# Nanobody replacements against a Rhodopseudomonas DUF1488 protein

The target was a DUF1488 domain-containing protein from Rhodopseudomonas, possibly a single domain of it.

Target sequence: MTFTSGKFRGYDGDRSVVLFSMMDDYTEVPCAISSDAMDFLDGAKRTPAAQREQQFMRLRASIEQRAEHKFVHAELEGNPAGVILRSIDFR

The site combined strand residues, including V17, P30, C31, A32 and I84, with loops at G13 to R15 and around N79 and P80. The binder was a 126-residue nanobody, numbered sequentially along its chain.

Starting sequence: QVQLQESGGGLVQAGGSLTLSCAVSGLTSRVYAVGWFRQAPGKEREFVAAIRWRSGSTYYTDSVKGRFTISRDNAKNTVFLQMNSLKPEDTAVYYCAALTSVFGTDDTSESYYDYWGQGTQVTVSS

The two are predicted to dock like this:
């Protein structure tokens, strides 16, 4: 598979997501994971915004694996089209 | 998925005031911002004002700053545009629109707004 790690872009509190990217060869694909999904994976509740980067890095392998799965199955959404991960994606 | 309905347009004399309303319904949990855009005859549609759904942060185009105020009633999922000190140049069809993409990073760019109302006419007579 050529869908690999990209960049951590930041936590957006207004949208309640962490924004990151993945690489399809040399094409950067926008990705997001909801704060609720990260708390679900981590067994946490109401993780403070200041801890969201550290939380993402701790969970990164699981997050990126699920993002790859959605990408391979063409489960893209948003504008521009990318991968959005929510709690349902980890159940 | 998201539906928007404008109301409150009409005819008003220069210097007057008007309040536009935008009722937002449907899958509102994915609405991140609501914006107002306007299109005068023969011109391209332009950004007027936007409000972020959670934080309430507001953005205005320069020509309306100090005259227009965008606000939201959380209980009713309604966004308002209070227009004061109206000028003939404000004459246009006004549209409300919803930004639902987590990837849209410029609240002032209409290209990131996926859902649009039908528009309401505002006419300012001199």
């Amino acid at each position: 598979m050529t869908f690999t790690s990209g960049k951590f872009r930041g936590y957006d509190g207004d949208r309640s997501v962490v924004l990151f990217s993945m690489m399809d060869d040399y094409t950067e694909v926008p990705c997001a994971i909801s704060s609720d999904a990260m708390d679900f994976l981590d067994g946490a509740k109401r993780t403070p915004a200041a801890q969201r980067e550290q939380q993402f890095m701790r969970l990164r392998a699981s997050i990126e694996q699920r993002a790859e799965h959605k990408f391979v199955h063409a489960e893209l959404e948003g504008n521009p089209a990318g991968v959005i991960l929510r709690s349902i994606d980890f159940r | 998925q998201v539906q928007l309905q404008e109301s409150g347009g009409g005819l008003v004399q220069a210097g007057g005031s008007l309040t536009l309303s935008c009722a937002v319904s449907g899958l509102t949990s994915r609405v991140y911002a609501v914006g107002w855009f306007r299109q005068a005859p023969g011109k391209e549609r332009e950004f007027v004002a936007a409000i972020r759904w959670r934080s309430g942060s507001t953005y205005y185009t320069d020509s309306v700053k100090g005259r227009f105020t965008i606000s939201r009633d959380n209980a009713k999922n309604t966004v308002f545009l209070q227009m004061n000190s109206l000028k003939p140049e404000d004459t246009a069809v006004y549209y409300c629109a919803a930004l639902t993409s987590v990837f849209g990073t410029d609240d002032t760019s209409e290209s990131y707004y996926d859902y649009w109302g039908q528009g309401t006419q505002v006419t300012v007579s001199s």

All structures and outcomes here were computed predictions, with nothing measured at the bench. Each variant was built on and compared with the parent sequence, meaning the best design up to that point. Every replacement was in the binder.

## R54->L

In CDR2, R54 lay against target D14 and hydrogen bonded to S16 and the G13 backbone. The variant scored level with the parent sequence, which was kept. Leucine only grazed D14, suggesting that the arginine's hydrogen bonds contributed little.

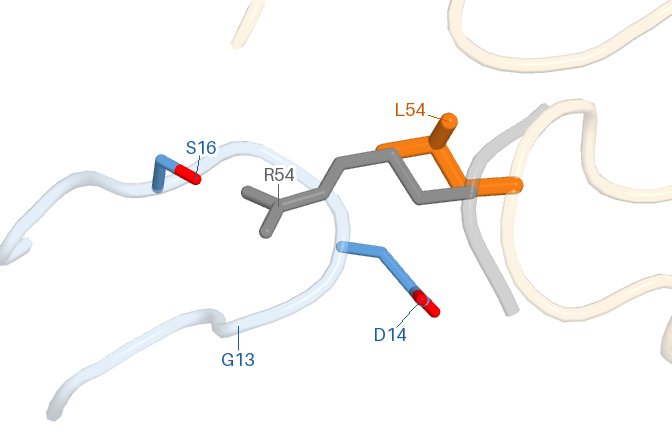
R54->L beside target G13, D14 and S16, with the old side chain gray, the new one orange and target residues blue. The close-ups each come from a single predicted structure, whose polar contacts are dashed; the discussion ignores those that don't recur across predictions.

## S109->D

S109 in CDR3 had no consistent contact with the target. Aspartate here was predicted to boost binding and was carried forward. It made no lasting contact either, so the contacts left the gain unexplained.

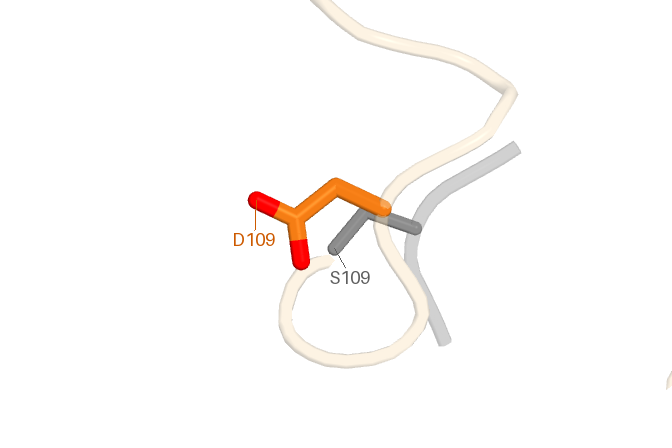
S109->D, with no target residue near enough to draw.

## Y112->N

Y112 in CDR3 brushed target N79 and P80. The variant ranked lower and was dropped. Asparagine kept no regular contact, so even a light touch from the larger ring may have been useful.

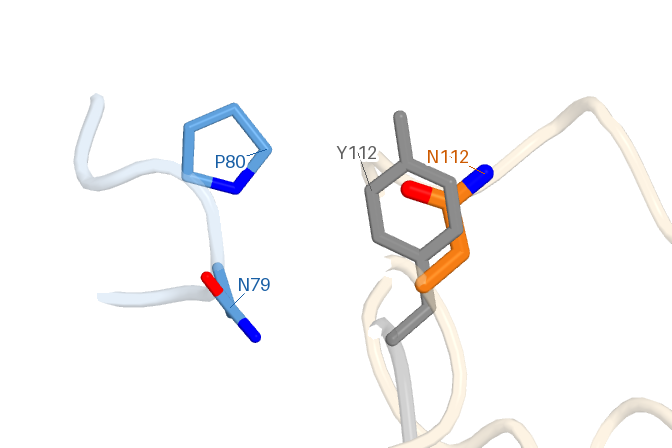
Y112->N with target N79 and P80.

## L99->Y

L99, early in CDR3, made glancing contact with target R15. The modelled interface improved greatly, and this variant became the parent sequence.

Tyrosine also only skimmed R15. Elsewhere, binder F103 reached target A81, binder R52 moved away from the like-charged R15, and binder S101 and V102 stopped packing against N79 and V17, respectively. The ring may have helped indirectly by reseating the loops.

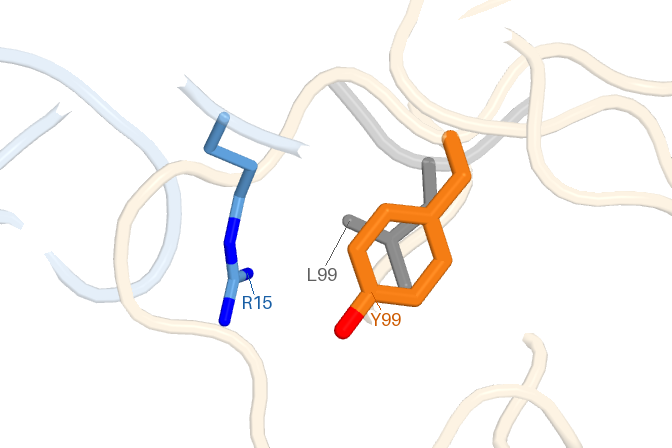
L99->Y with target R15.

## V102->L

V102 in CDR3 rested on target I84 and made a backbone hydrogen bond to R15. The variant was expected to be a much weaker binder and was discarded.

Leucine kept those contacts and added packing against target R15 and V17, while neighboring binder F103 lost target L19 and A81. The larger side chain probably shifted the loop, and its extra contacts did not compensate.

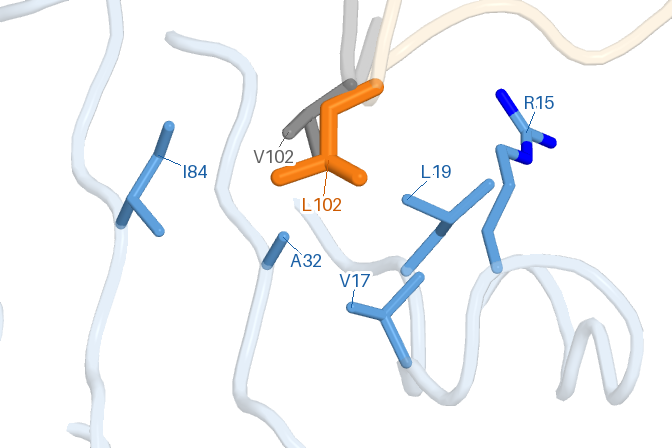
V102->L with target R15, V17, L19, A32 and I84.

## R30->F and G104->Y

R30 in CDR1 sat near the like-charged target R86, and G104 in CDR3 made a backbone hydrogen bond to target R15. Together the replacements scored far below the parent sequence and were rejected. The variant could not be placed reliably on the target, and neither replacement could be singled out.

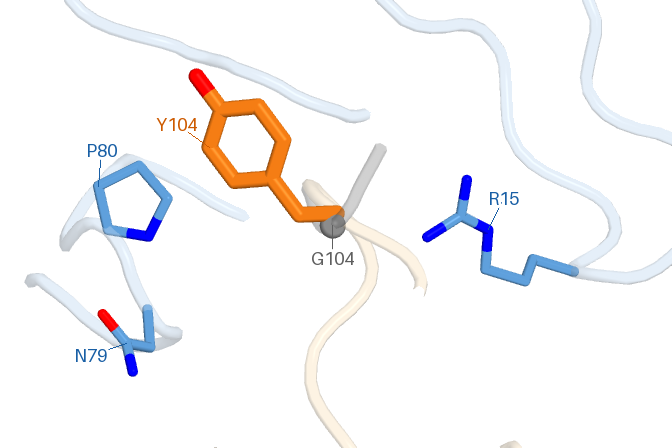
G104->Y with target R15, N79 and P80.

## V102->I

This variant returned to the valine that contacted target I84 and R15. Isoleucine was predicted to diminish binding, so valine stayed.

It added packing against target V17, and binder F103 again lost L19 and A81. Isoleucine shares valine's branching near the backbone, which might explain its smaller penalty than leucine's, but one extra carbon still seemed too much.

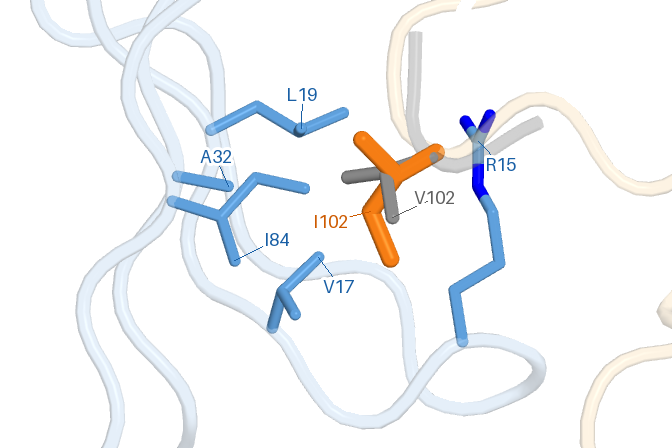
V102->I with target R15, V17, L19, A32 and I84.

## W53->I and F103->L

W53 in CDR2 had no persistent target contact. F103 in CDR3 filled a largely nonpolar patch formed by target L19, P30, C31, A32, P80, A81, G82 and I84. The pair ranked higher, and both entered the parent sequence.

I53 stayed clear of the target, while L103 covered the same patch apart from L19 and A81. Binder R52 gained a salt bridge to target D12, though it drew near R15 again, and binder R30 moved away from target R86. Leucine may have fitted more comfortably, but the gain could not be assigned to either replacement.

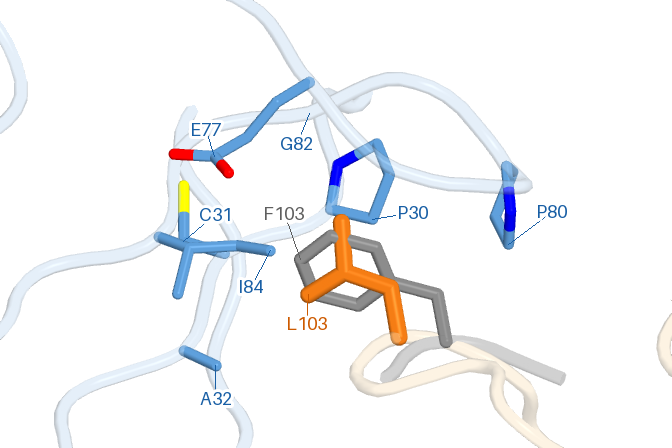
F103->L with target P30, C31, A32, E77, P80, G82 and I84.

## R52->D

R52 in CDR2 formed salt bridges with target D12 and D14, packed against D14 and lay near R15. Reversing its charge was predicted to diminish binding sharply, and arginine was retained. No dependable binding arrangement emerged, plausibly because a negative charge now faced the target's aspartates.

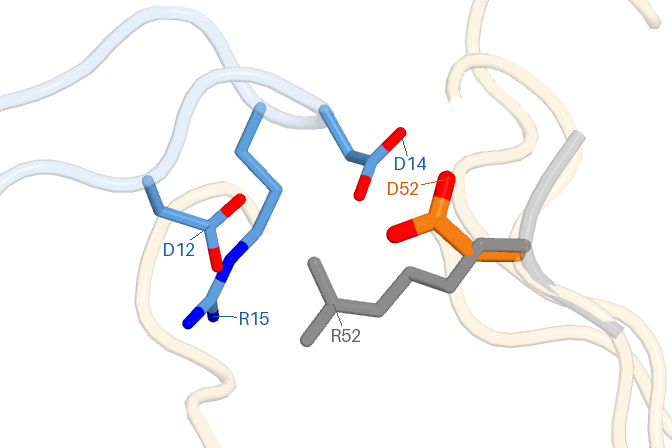
R52->D laid onto the earlier design's pose, with target D12, D14 and R15.

## L103->Y

Binder L103 nestled against target P30, C31, A32, P80, G82 and I84. The modelled interface deteriorated badly, and leucine stayed.

Tyrosine kept that packing, reached G78 and hydrogen bonded to the backbone of target E77, G82 and V83. However, binder S111 lost its bond to target N79, and binder Y112 left P80. Accommodating the longer, polar side chain may have pried those residues away.

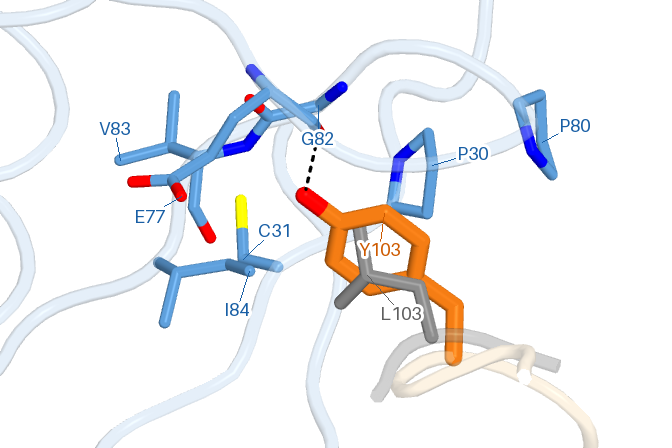
L103->Y with target P30, C31, E77, P80, G82, V83 and I84.

## G104->Y

Binder G104, whose backbone bonded to target R15, was now replaced alone. The variant ranked far lower and was set aside.

Tyrosine kept the bond and leaned on target P30 and P80, but binder L103 lost P80 and binder D114 lost its hydrogen bond to N79. The ring apparently competed with its neighbor for space, which could also account for the earlier result with R30->F.

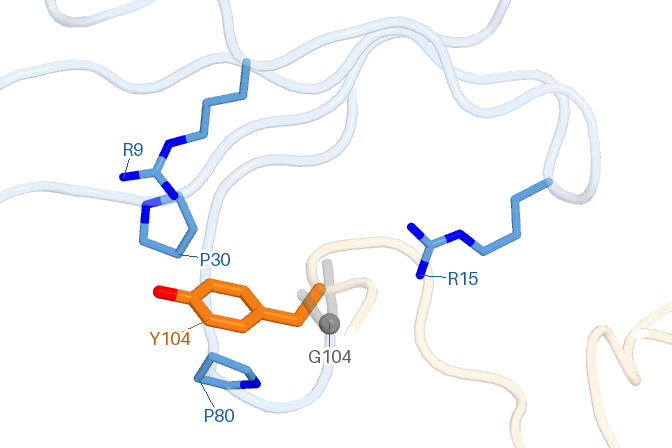
G104->Y with target R9, R15, P30 and P80.

## S55->R and Y112->F

S55 in CDR2 hydrogen bonded to target D14 through both side chain and backbone, while binder Y112 now packed against target P80. The variant was expected to be a weaker binder and was not kept.

R55 lay against G13 and D14 and retained only the backbone bond, and F112 still met P80. Losing the serine's hydroxyl bond was a plausible cause, though the tyrosine's hydroxyl had gone too.

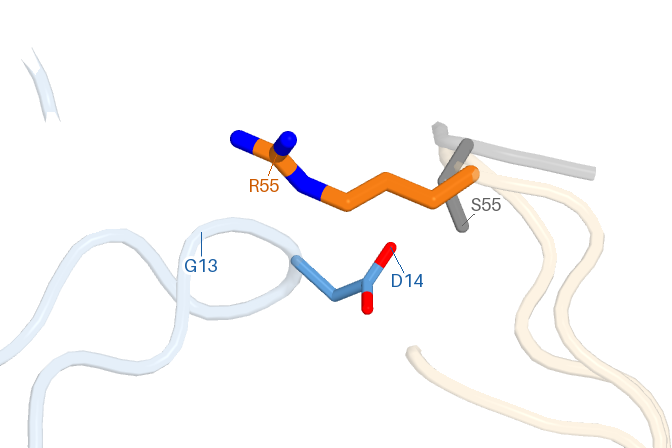
S55->R with target G13 and D14.

## S101->D and G104->N

Binder S101 and G104 both made backbone hydrogen bonds to target R15, and S101 also bonded to the N79 backbone. Predicted binding was essentially unchanged, so the parent sequence stood.

Those bonds survived. D101 added packing against target G78, N104 added a hydrogen bond to R15, and binder V102 packed against R15 and V17. Modest polar side chains seemed tolerable here, at least together.

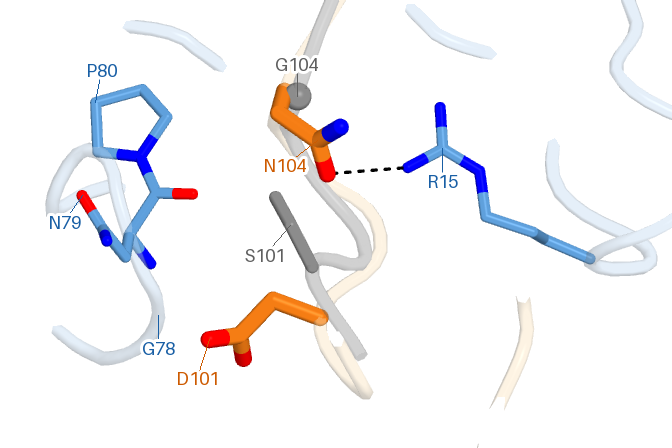
S101->D and G104->N with target R15, G78, N79 and P80.

## Y99->R and D114->Q

Binder Y99 lightly touched target R15, and D114 in CDR3 hydrogen bonded to target N79. This variant scored far below the parent sequence and was abandoned.

R99 put a positive charge beside R15, Q114 merely brushed N79, and binder S101 lost its backbone bond to R15. Repulsion and lost hydrogen bonds could both have contributed.

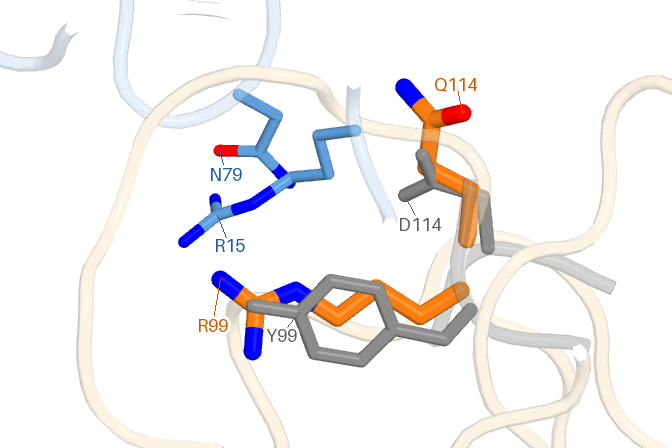
Y99->R and D114->Q with target R15 and N79.

## L103->Y and S111->N

Binder L103 occupied the nonpolar patch, and the backbone of S111 in CDR3 bonded to target N79. A large drop in binding was predicted, and neither replacement was kept.

Tyrosine again bonded to the backbone of target E77, G82 and V83. N111 only grazed N79, and binder Y112 left P80. This resembled L103->Y alone, so the tyrosine was probably enough to explain it.

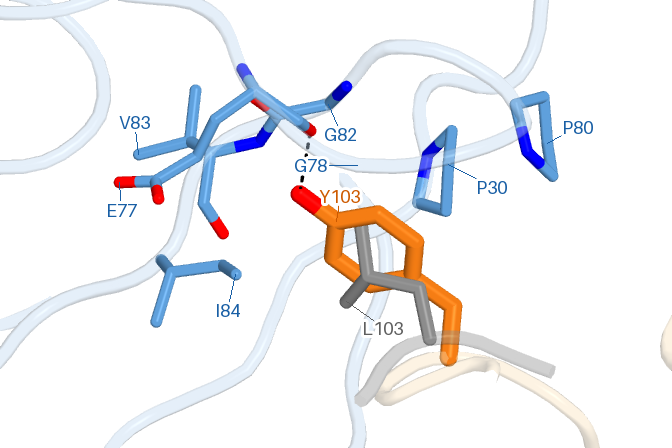
L103->Y with target P30, E77, G78, P80, G82, V83 and I84.

## L103->W

Tryptophan replaced the binder leucine that sat between target P30, P80 and their neighbors. The variant ranked much lower and was rejected. Its position on the target was uncertain, consistent with a double ring too bulky for the patch.

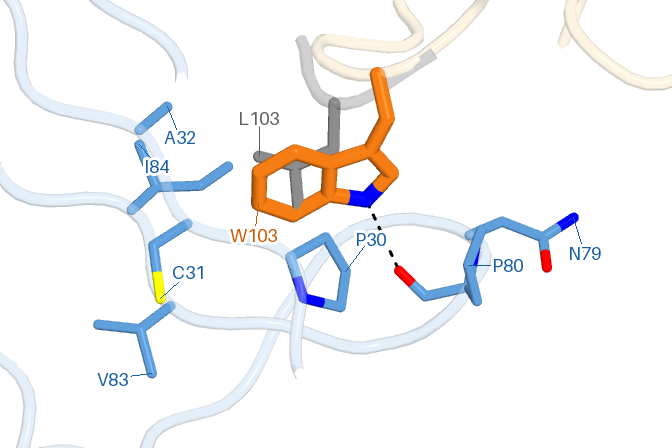
L103->W with target P30, C31, A32, N79, P80, V83 and I84.

## R52->K and R54->H

Binder R52 formed salt bridges with target D12 and D14, while binder R54 packed against D14 and bonded to S16. The modelled interface deteriorated, and both arginines stayed.

K52 and H54 touched D14 but lost the salt bridges and the hydrogen bond. Since R54->L had been neutral in an earlier parent sequence, the likelier cause was lysine failing to span the aspartates as arginine's broad charged group had.

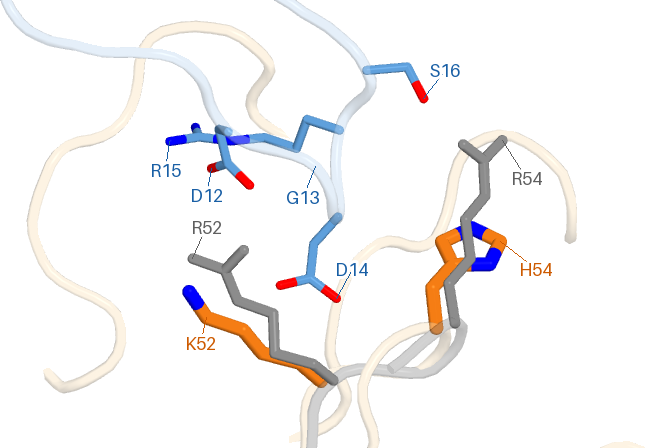
R52->K and R54->H with target D12, G13, D14, R15 and S16.

## S111->A

Binder S111 reached target N79 through a backbone hydrogen bond. The variant ranked about the same, leaving the parent sequence in place. Alanine preserved the bond, suggesting that the hydroxyl was dispensable.

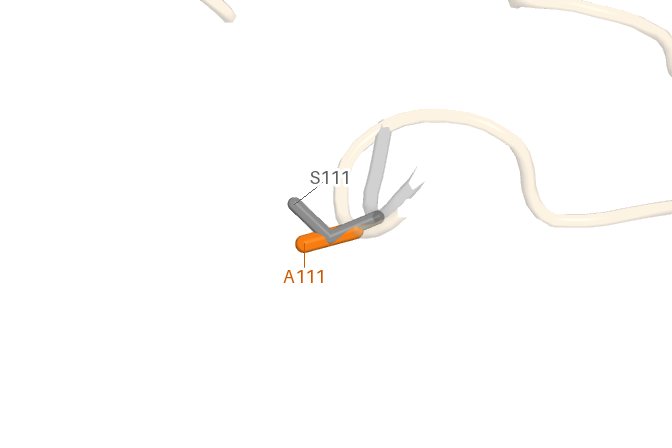
S111->A, with no target residue close enough to show.

## The best design and what the target wants

The best design carried W53->I, L99->Y, F103->L and S109->D. It ranked far above the start, with a confidently predicted interface.

Final sequence: QVQLQESGGGLVQAGGSLTLSCAVSGLTSRVYAVGWFRQAPGKEREFVAAIRIRSGSTYYTDSVKGRFTISRDNAKNTVFLQMNSLKPEDTAVYYCAAYTSVLGTDDTDESYYDYWGQGTQVTVSS

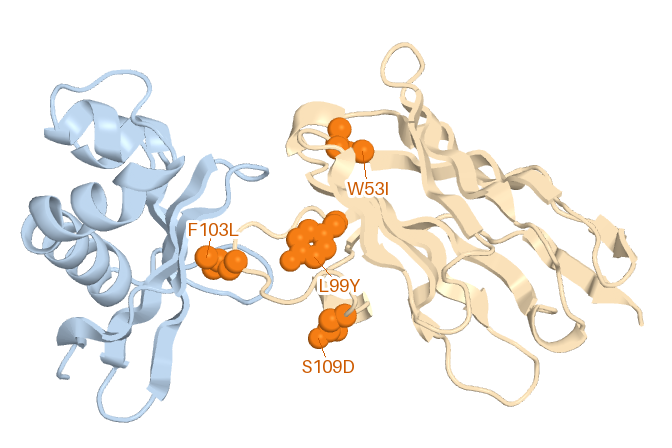
The whole final complex, with the target pale blue, the binder pale orange and side chains that differ from the start as orange spheres.

The predictions favored a compact hydrophobic pair in CDR3: valine at binder position 102 against target I84, and leucine at 103 on the patch around P30 and P80. Backbone hydrogen bonds from binder 101, 102 and 104 held target R15, while binder 111 and D114 engaged N79. Tyrosine was preferred at binder 99 and 112, and aspartate at 109 for reasons that remained unclear.

In CDR2, the predictions favored arginine at 52 for target D12 and D14 and, less certainly, serine at 55 for D14. The side chains at binder 54 and 111 appeared more open to change.

The replacements to avoid, on these predictions, were larger residues at binder 102, tyrosine or tryptophan at 103, tyrosine at 104, a negative charge at 52 and possibly a positive one at 99. Added contacts were a poor guide when they came at the expense of neighboring ones.